# Nanobody mutations against a bacterial response regulatory domain

The target was a bacterial response regulatory domain-containing protein.

Target sequence: MHRILIVSEEEFLCDVIRLSLAGMRADVRCAPGVAAMERLSRRMLFDLVIVVGTSLFFSGRDVVRILRPPGLRKPLVYVVAWQQAEQSVLSLLECGVDQYLTFPVSLQRLRMKVANDLNRQL

Starting nanobody, numbered sequentially along the chain: QVKLEESGGGLVQAGGSLRLSCAASGRTSSLVEMGWFRQTPGKERELVAAIKLSSGSTHYADSVKGRFTISRDNAKSTVYLQMNSLKPEDTAVYYCAAETPGGKNSYWGPGTQVTVSS

Backbone model:
């Protein structure tokens, strides 16, 4: 059973992502920000963290830095956000973000990518 | 649409202080966060400080904690950055930023130069 954390300051956006993952063999949790994410990570290991939207307070780069020590490849980190400039997306991928997806266009695509990536880790 | 305009930049000696202001105009009621970034030549733009407009909660880069204070005046749609104990490494162009929920829209000001001489 996989453990997935959704980090979103907007509860509605978390609910949309959670709906796209419904019926998967996964324990899906939400954190409203980095502080809650860090508290949960002290009690649980996550296979995947999905950062939803953008915020001046944190980014996918921060999630990778905080939760994935150098030399490790877990948790996987996705960013699901509104359309951004190409350079901004490339910068996130270079920092270790594993997927960037444009919300809300492809919830089915998000589910497929999650299923594929978590199955490979098995 | 939102427009951001910074002011208060300039030249100051090391150890001195400056106060930056960023006034937001337009459809500002949708904004949920504002903050300050800075950029030096050859480096990526970095976060300095951010504030939640509704709660007043703040976040600071480690390099400025204890020296810089972000604050807001929601009635004026303005945020401030009080910069104390300035160092030459604080020299940069400072940009104001604002976001709507989830970062659906992000807005940036044109930037204001801060120069700290030794």

All structures here were modeled, so read every effect on binding as a prediction rather than a measurement.

## CDR2 and CDR1

The first step was H59I in CDR2, and the binder carrying it was predicted to bind more avidly than the starting design. Both His59 and its replacement packed against the target's Phe57. With the partner unchanged, the gain may have come from offering that ring a fully nonpolar side chain in place of a polar imidazole. The H59I variant became the running best.

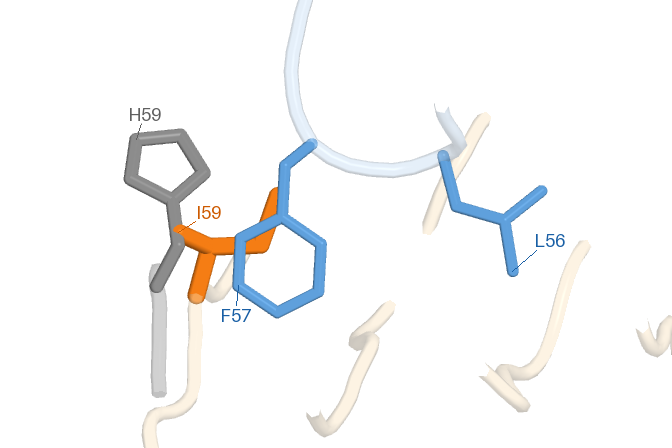
H59I beside target Leu56 and Phe57, with the old side chain in gray, the new one in orange and target residues in blue. Only one of the repeated predictions is pictured each time, with dashes for its possible hydrogen bonds; the text counts only contacts that most of the models share.

Next, V32I in CDR1 was evaluated for its effect on binding, and the prediction was neutral. Val32 had no steady contact with the target, and the slightly longer isoleucine only grazed the target's Glu10, apparently too little to matter. Valine stayed.

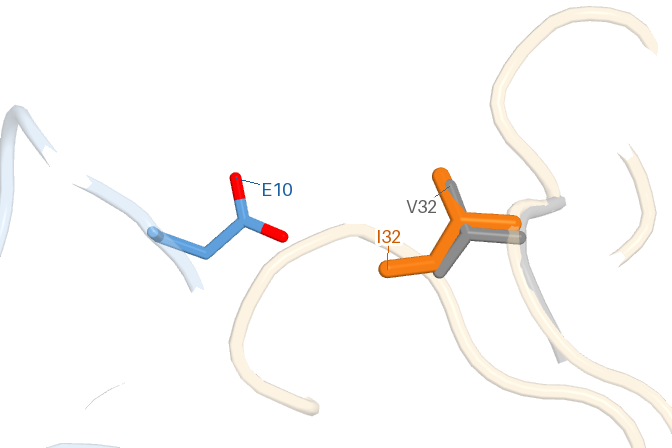
V32I shown with target Glu10.

Back in CDR2, the I59Y variant was predicted to bind less avidly than the running best. Tyrosine packed on the target's Phe57 just as isoleucine had, so the contacts alone did not explain the loss. Since histidine had also trailed isoleucine, the position may suit an aliphatic side chain better than a ring bearing polar atoms. Ile59 was retained.

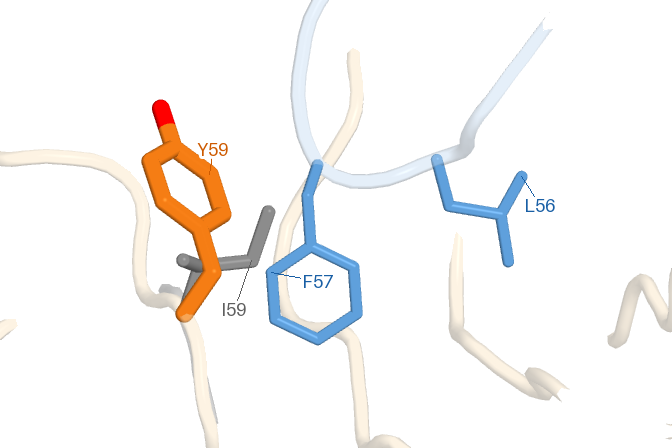
I59Y shown with target Leu56 and Phe57.

## CDR3 beside the target's Thr54

With G103I in CDR3, the binder was expected to bind far less avidly than the running best. Gly103 had formed a main-chain hydrogen bond with the backbone of the target's Thr54, whereas the variant could not be placed reliably on the target. Glycine permits close approaches and backbone angles that a β-branched residue resists, and the loop may have depended on that freedom.

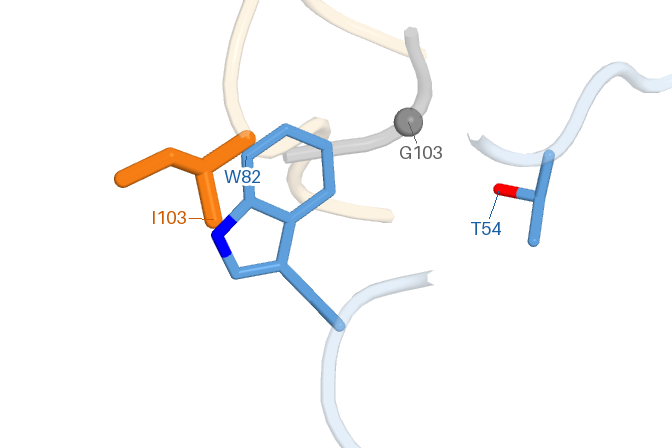
G103I laid onto the earlier design's pose, with target Thr54 and Trp82.

The following step put G103Y at the same position, and the computed call was strongly unfavorable. Again, no dependable binding pose emerged. The loss with both a branched and an aromatic residue suggested little room for bulk where the two backbones met. Gly103 remained.

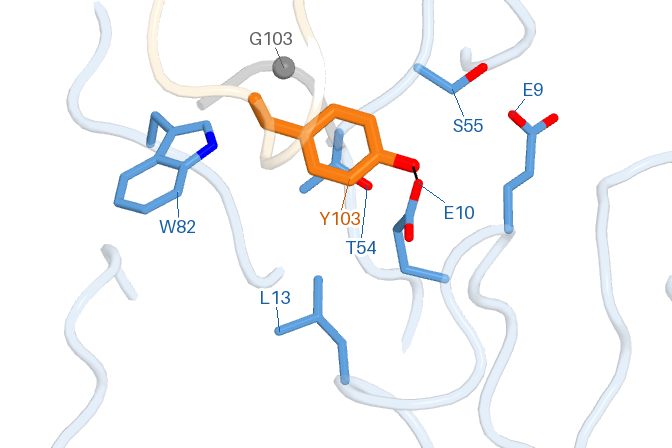
G103Y shown with target Glu9, Glu10, Leu13, Thr54, Ser55 and Trp82.

## CDR2 near the target's Phe57

The T58S variant, in CDR2, was predicted to bind about as well as the running best. The binder's Thr58 only brushed the target's Phe57, and serine did the same. The methyl group that distinguishes them evidently contributed little, and threonine was kept.

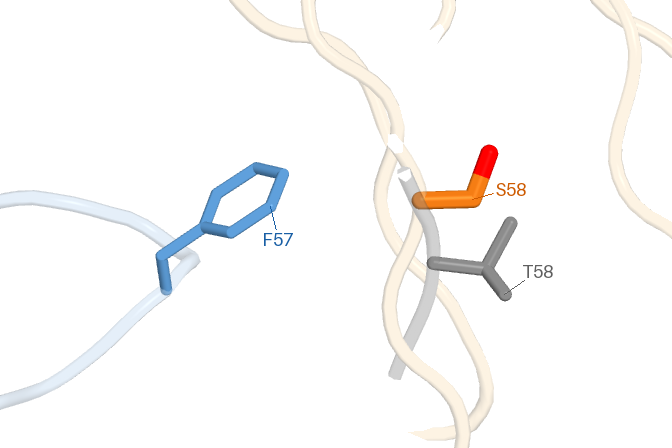
T58S shown with target Phe57.

One position earlier, the binder with S57N was expected to bind about as avidly as the running best. Serine and asparagine each made only glancing contact with the target's Phe57. Exchanging small polar side chains at the rim seemed to matter little, so the binder kept Ser57.

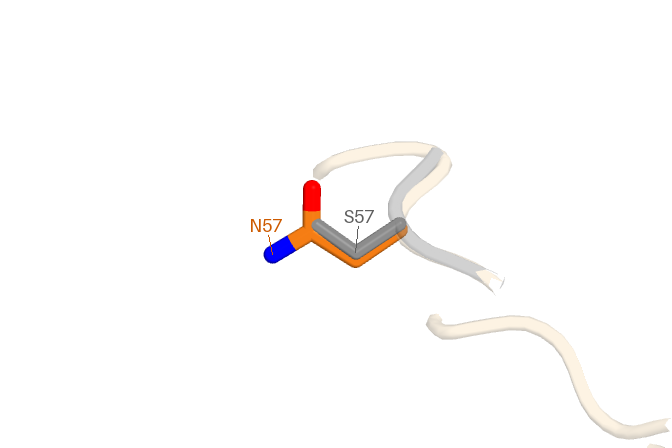
S57N, with no target residue close enough to be drawn.

## CDR1 and CDR3 around the target's Glu9 and Ser55

The charge reversal E33R in CDR1 was evaluated next, and its predicted effect on binding was favorable. Glu33 had packed on the target's Ser55, Leu56 and Phe57 and hydrogen-bonded to Ser55 and the Leu56 backbone, but it sat near the like charge of the target's Glu9. Arg33 gave up those hydrogen bonds, formed a salt bridge with Glu9 and still packed on Phe57.

The pose also shifted. The binder's Phe37, Leu47 and Ala97 came to rest against the target's Phe57. Its Lys52 lost both a salt bridge with Glu9 and contact with Phe57, and its Ala50 left Leu56. Turning repulsion into attraction probably helped, though the repacking may have contributed too. E33R was carried into the running best.

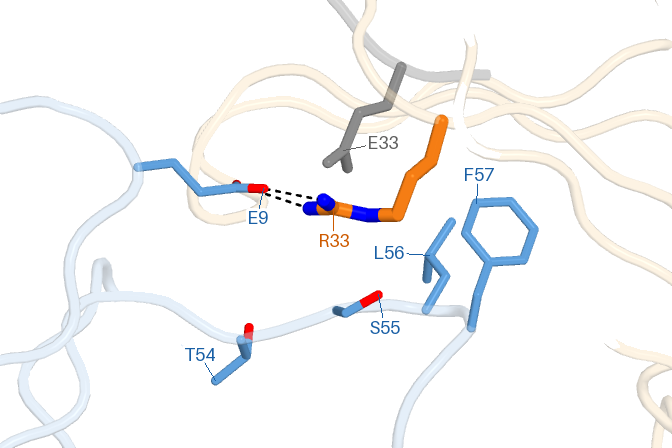
E33R shown with target Glu9, Thr54, Ser55, Leu56 and Phe57.

In CDR3, the E99Y variant was expected to bind far less avidly than the running best. In the shifted pose, Glu99 hydrogen-bonded to the target's Ser55 and the backbone of Leu56, and packed on Ser55 and Phe57. With tyrosine, no credible complex was obtained. A bulky, neutral ring presumably could not stand in for the carboxylate, and Glu99 stayed.

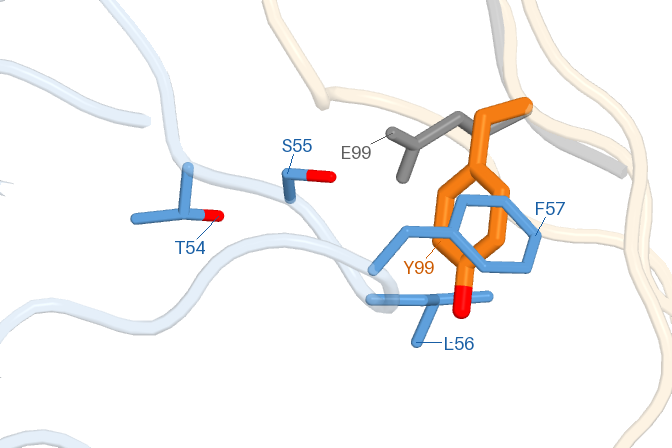
E99Y laid onto the earlier design's pose, with target Thr54, Ser55, Leu56 and Phe57.

With R33H in CDR1, the binder was predicted to bind much less avidly than the running best. His33 packed on the target's Phe57 and Phe58, and the binder's Ile59 also reached Phe58. However, the salt bridge to the target's Glu9 disappeared, as did a hydrogen bond from the binder's Gly102 backbone to Glu9. Histidine is shorter and mostly uncharged, and its extra packing apparently could not repay these losses. Arg33 was retained.

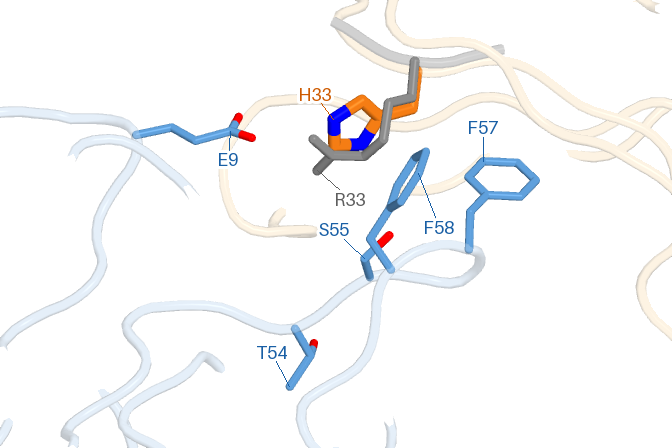
R33H shown with target Glu9, Thr54, Ser55, Phe57 and Phe58.

## CDR3 along the target's strands and loops

The CDR3 mutation G102P was assessed next, and the computed verdict was strongly unfavorable. The backbone of Gly102 had hydrogen-bonded to the target's Glu9 and to the main chain of Thr54. Pro102 lost those bonds and only skimmed Thr54 and Trp82, while the binder's Pro101 came away from the target's Glu10. Proline lacks an amide hydrogen and restricts the backbone, either of which could account for this. It was not adopted.

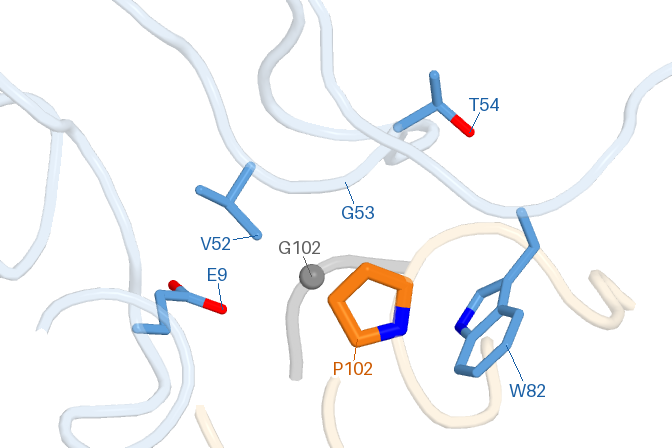
G102P shown with target Glu9, Val52, Gly53, Thr54 and Trp82.

At the same position, the G102D variant was predicted to bind more avidly than the running best. Asp102 preserved glycine's backbone bonds, added hydrogen bonds to the target's Ser8 and the Glu9 backbone, and packed on Ser8, Glu9, Val52 and Trp82. The binder's Arg33 gained contact with the target's Phe58, although its Gly103 lost the bond to Thr54. The new interactions seemed to outweigh both that loss and the nearby negative charge of Glu9. G102D joined the running best.

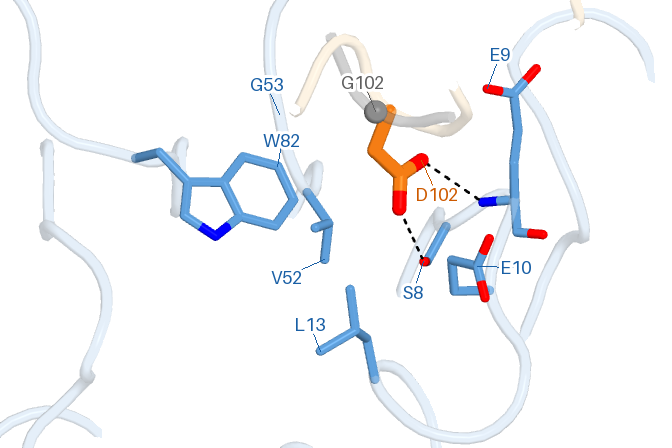
G102D shown with target Ser8, Glu9, Glu10, Leu13, Val52, Gly53 and Trp82.

Farther along CDR3, the binder with S106A was expected to bind about as avidly as the running best. Alanine packed on the target's Leu56 as serine had, suggesting that the hydroxyl was dispensable. The binder's Arg33 lost contact with the target's Phe58 at no evident cost. Ser106 stayed.

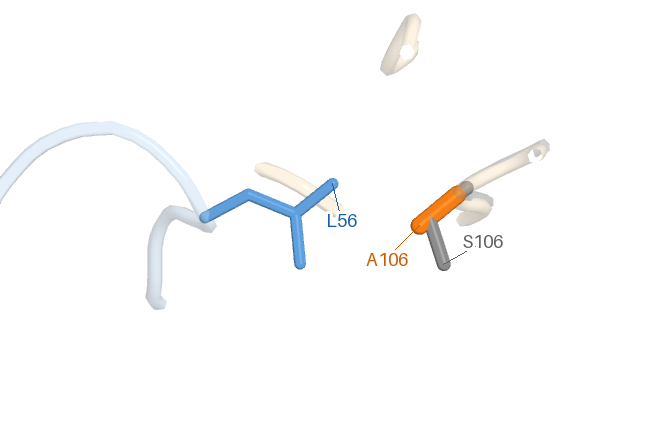
S106A shown with target Leu56.

D102F was then evaluated, and the prediction for binding was strongly unfavorable. Phe102 kept the main-chain bond to the target's Thr54 and packed on Glu10, Leu13, Val52 and Gly53, but lost the hydrogen bonds to Ser8 and Glu9. The binder's Gly103 regained its bond to Thr54, while Arg33 left the target's Phe58 and Pro101 left Glu10. This site appeared to value hydrogen bonding over hydrophobic bulk, and Asp102 was kept.

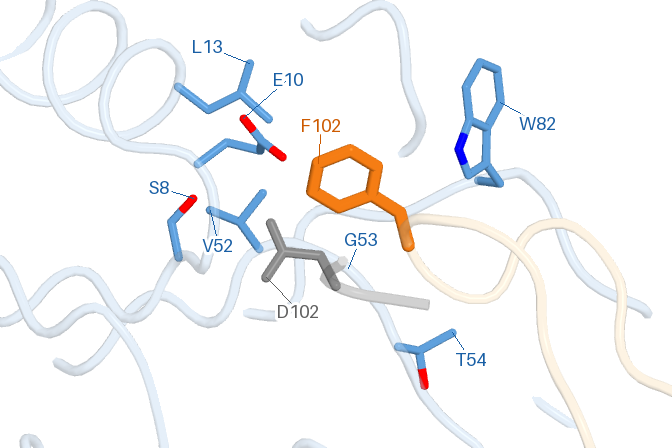
D102F shown with target Ser8, Glu10, Leu13, Val52, Gly53, Thr54 and Trp82.

## The base of CDR3

The E99Q variant was predicted to bind far less avidly than the running best. Gln99 reproduced glutamate's hydrogen bonds and packing, and also packed on the target's Leu56. The binder's Arg33 lost the target's Phe58, but that had been harmless with S106A, so the contacts did not explain the drop. Since tyrosine also removed the charge, the carboxylate itself may matter, perhaps as a stronger hydrogen-bond acceptor. Glu99 remained.

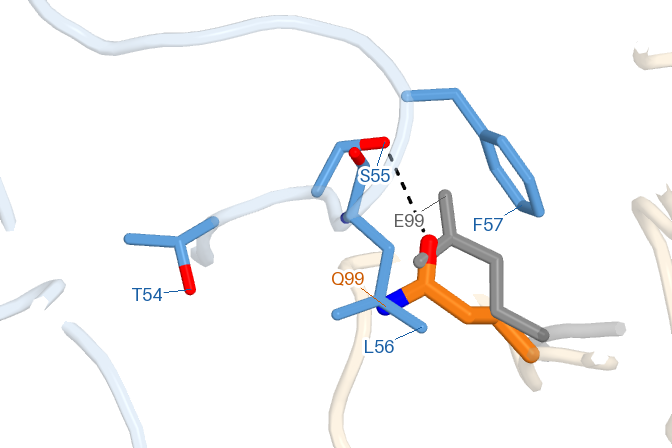
E99Q shown with target Thr54, Ser55, Leu56 and Phe57.

With A97W, the binder was expected to bind much less avidly than the running best. Ala97 had packed against the target's Phe57, and the tryptophan variant yielded no trustworthy pose. The large indole probably claimed space that Phe57 needed, so alanine stayed.

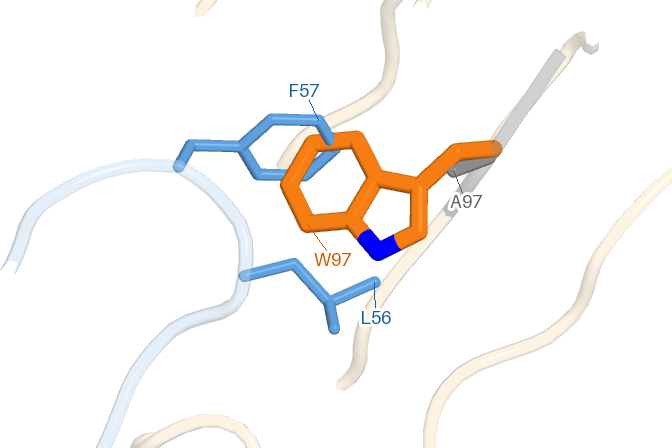
A97W laid onto the earlier design's pose, with target Leu56 and Phe57.

## What the target wants from a binder

The best design combined H59I, E33R and G102D. It was predicted to bind far better than the starting nanobody, with a confidently modeled interface.

Final sequence: QVKLEESGGGLVQAGGSLRLSCAASGRTSSLVRMGWFRQTPGKERELVAAIKLSSGSTIYADSVKGRFTISRDNAKSTVYLQMNSLKPEDTAVYYCAAETPDGKNSYWGPGTQVTVSS

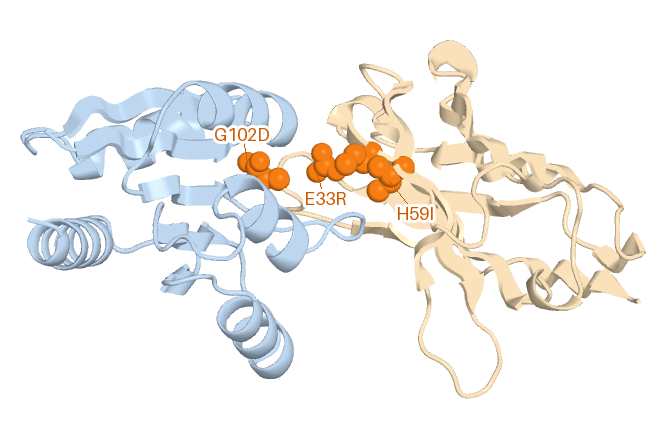
The final complex, with the target in pale blue, the binder in pale orange and the side chains that differ from the start as orange spheres.

The predictions favored a largely nonpolar cradle for the target's Leu56 and Phe57. The binder's Phe37, Leu47, Ala50, Ile59 and Ala97 surrounded Phe57, while its Phe37, Ser106 and Trp108 met Leu56. Within that cradle, position 59 did best with an aliphatic side chain and position 97 with a small one.

The polar contacts were exacting. The models favored a long, positive side chain at binder position 33 to pair with the target's Glu9, and glutamate at 99 for Ser55 and the Leu56 backbone. At binder position 102, they favored aspartate, which reached the target's Ser8 and Glu9 while preserving the main-chain bond to Thr54.

Conservative changes at binder positions 32, 57, 58 and 106 made little predicted difference. The predictions argued against removing the charge at 33 or 99, placing proline or phenylalanine at 102, and crowding Ala97 or Gly103 with bulky side chains.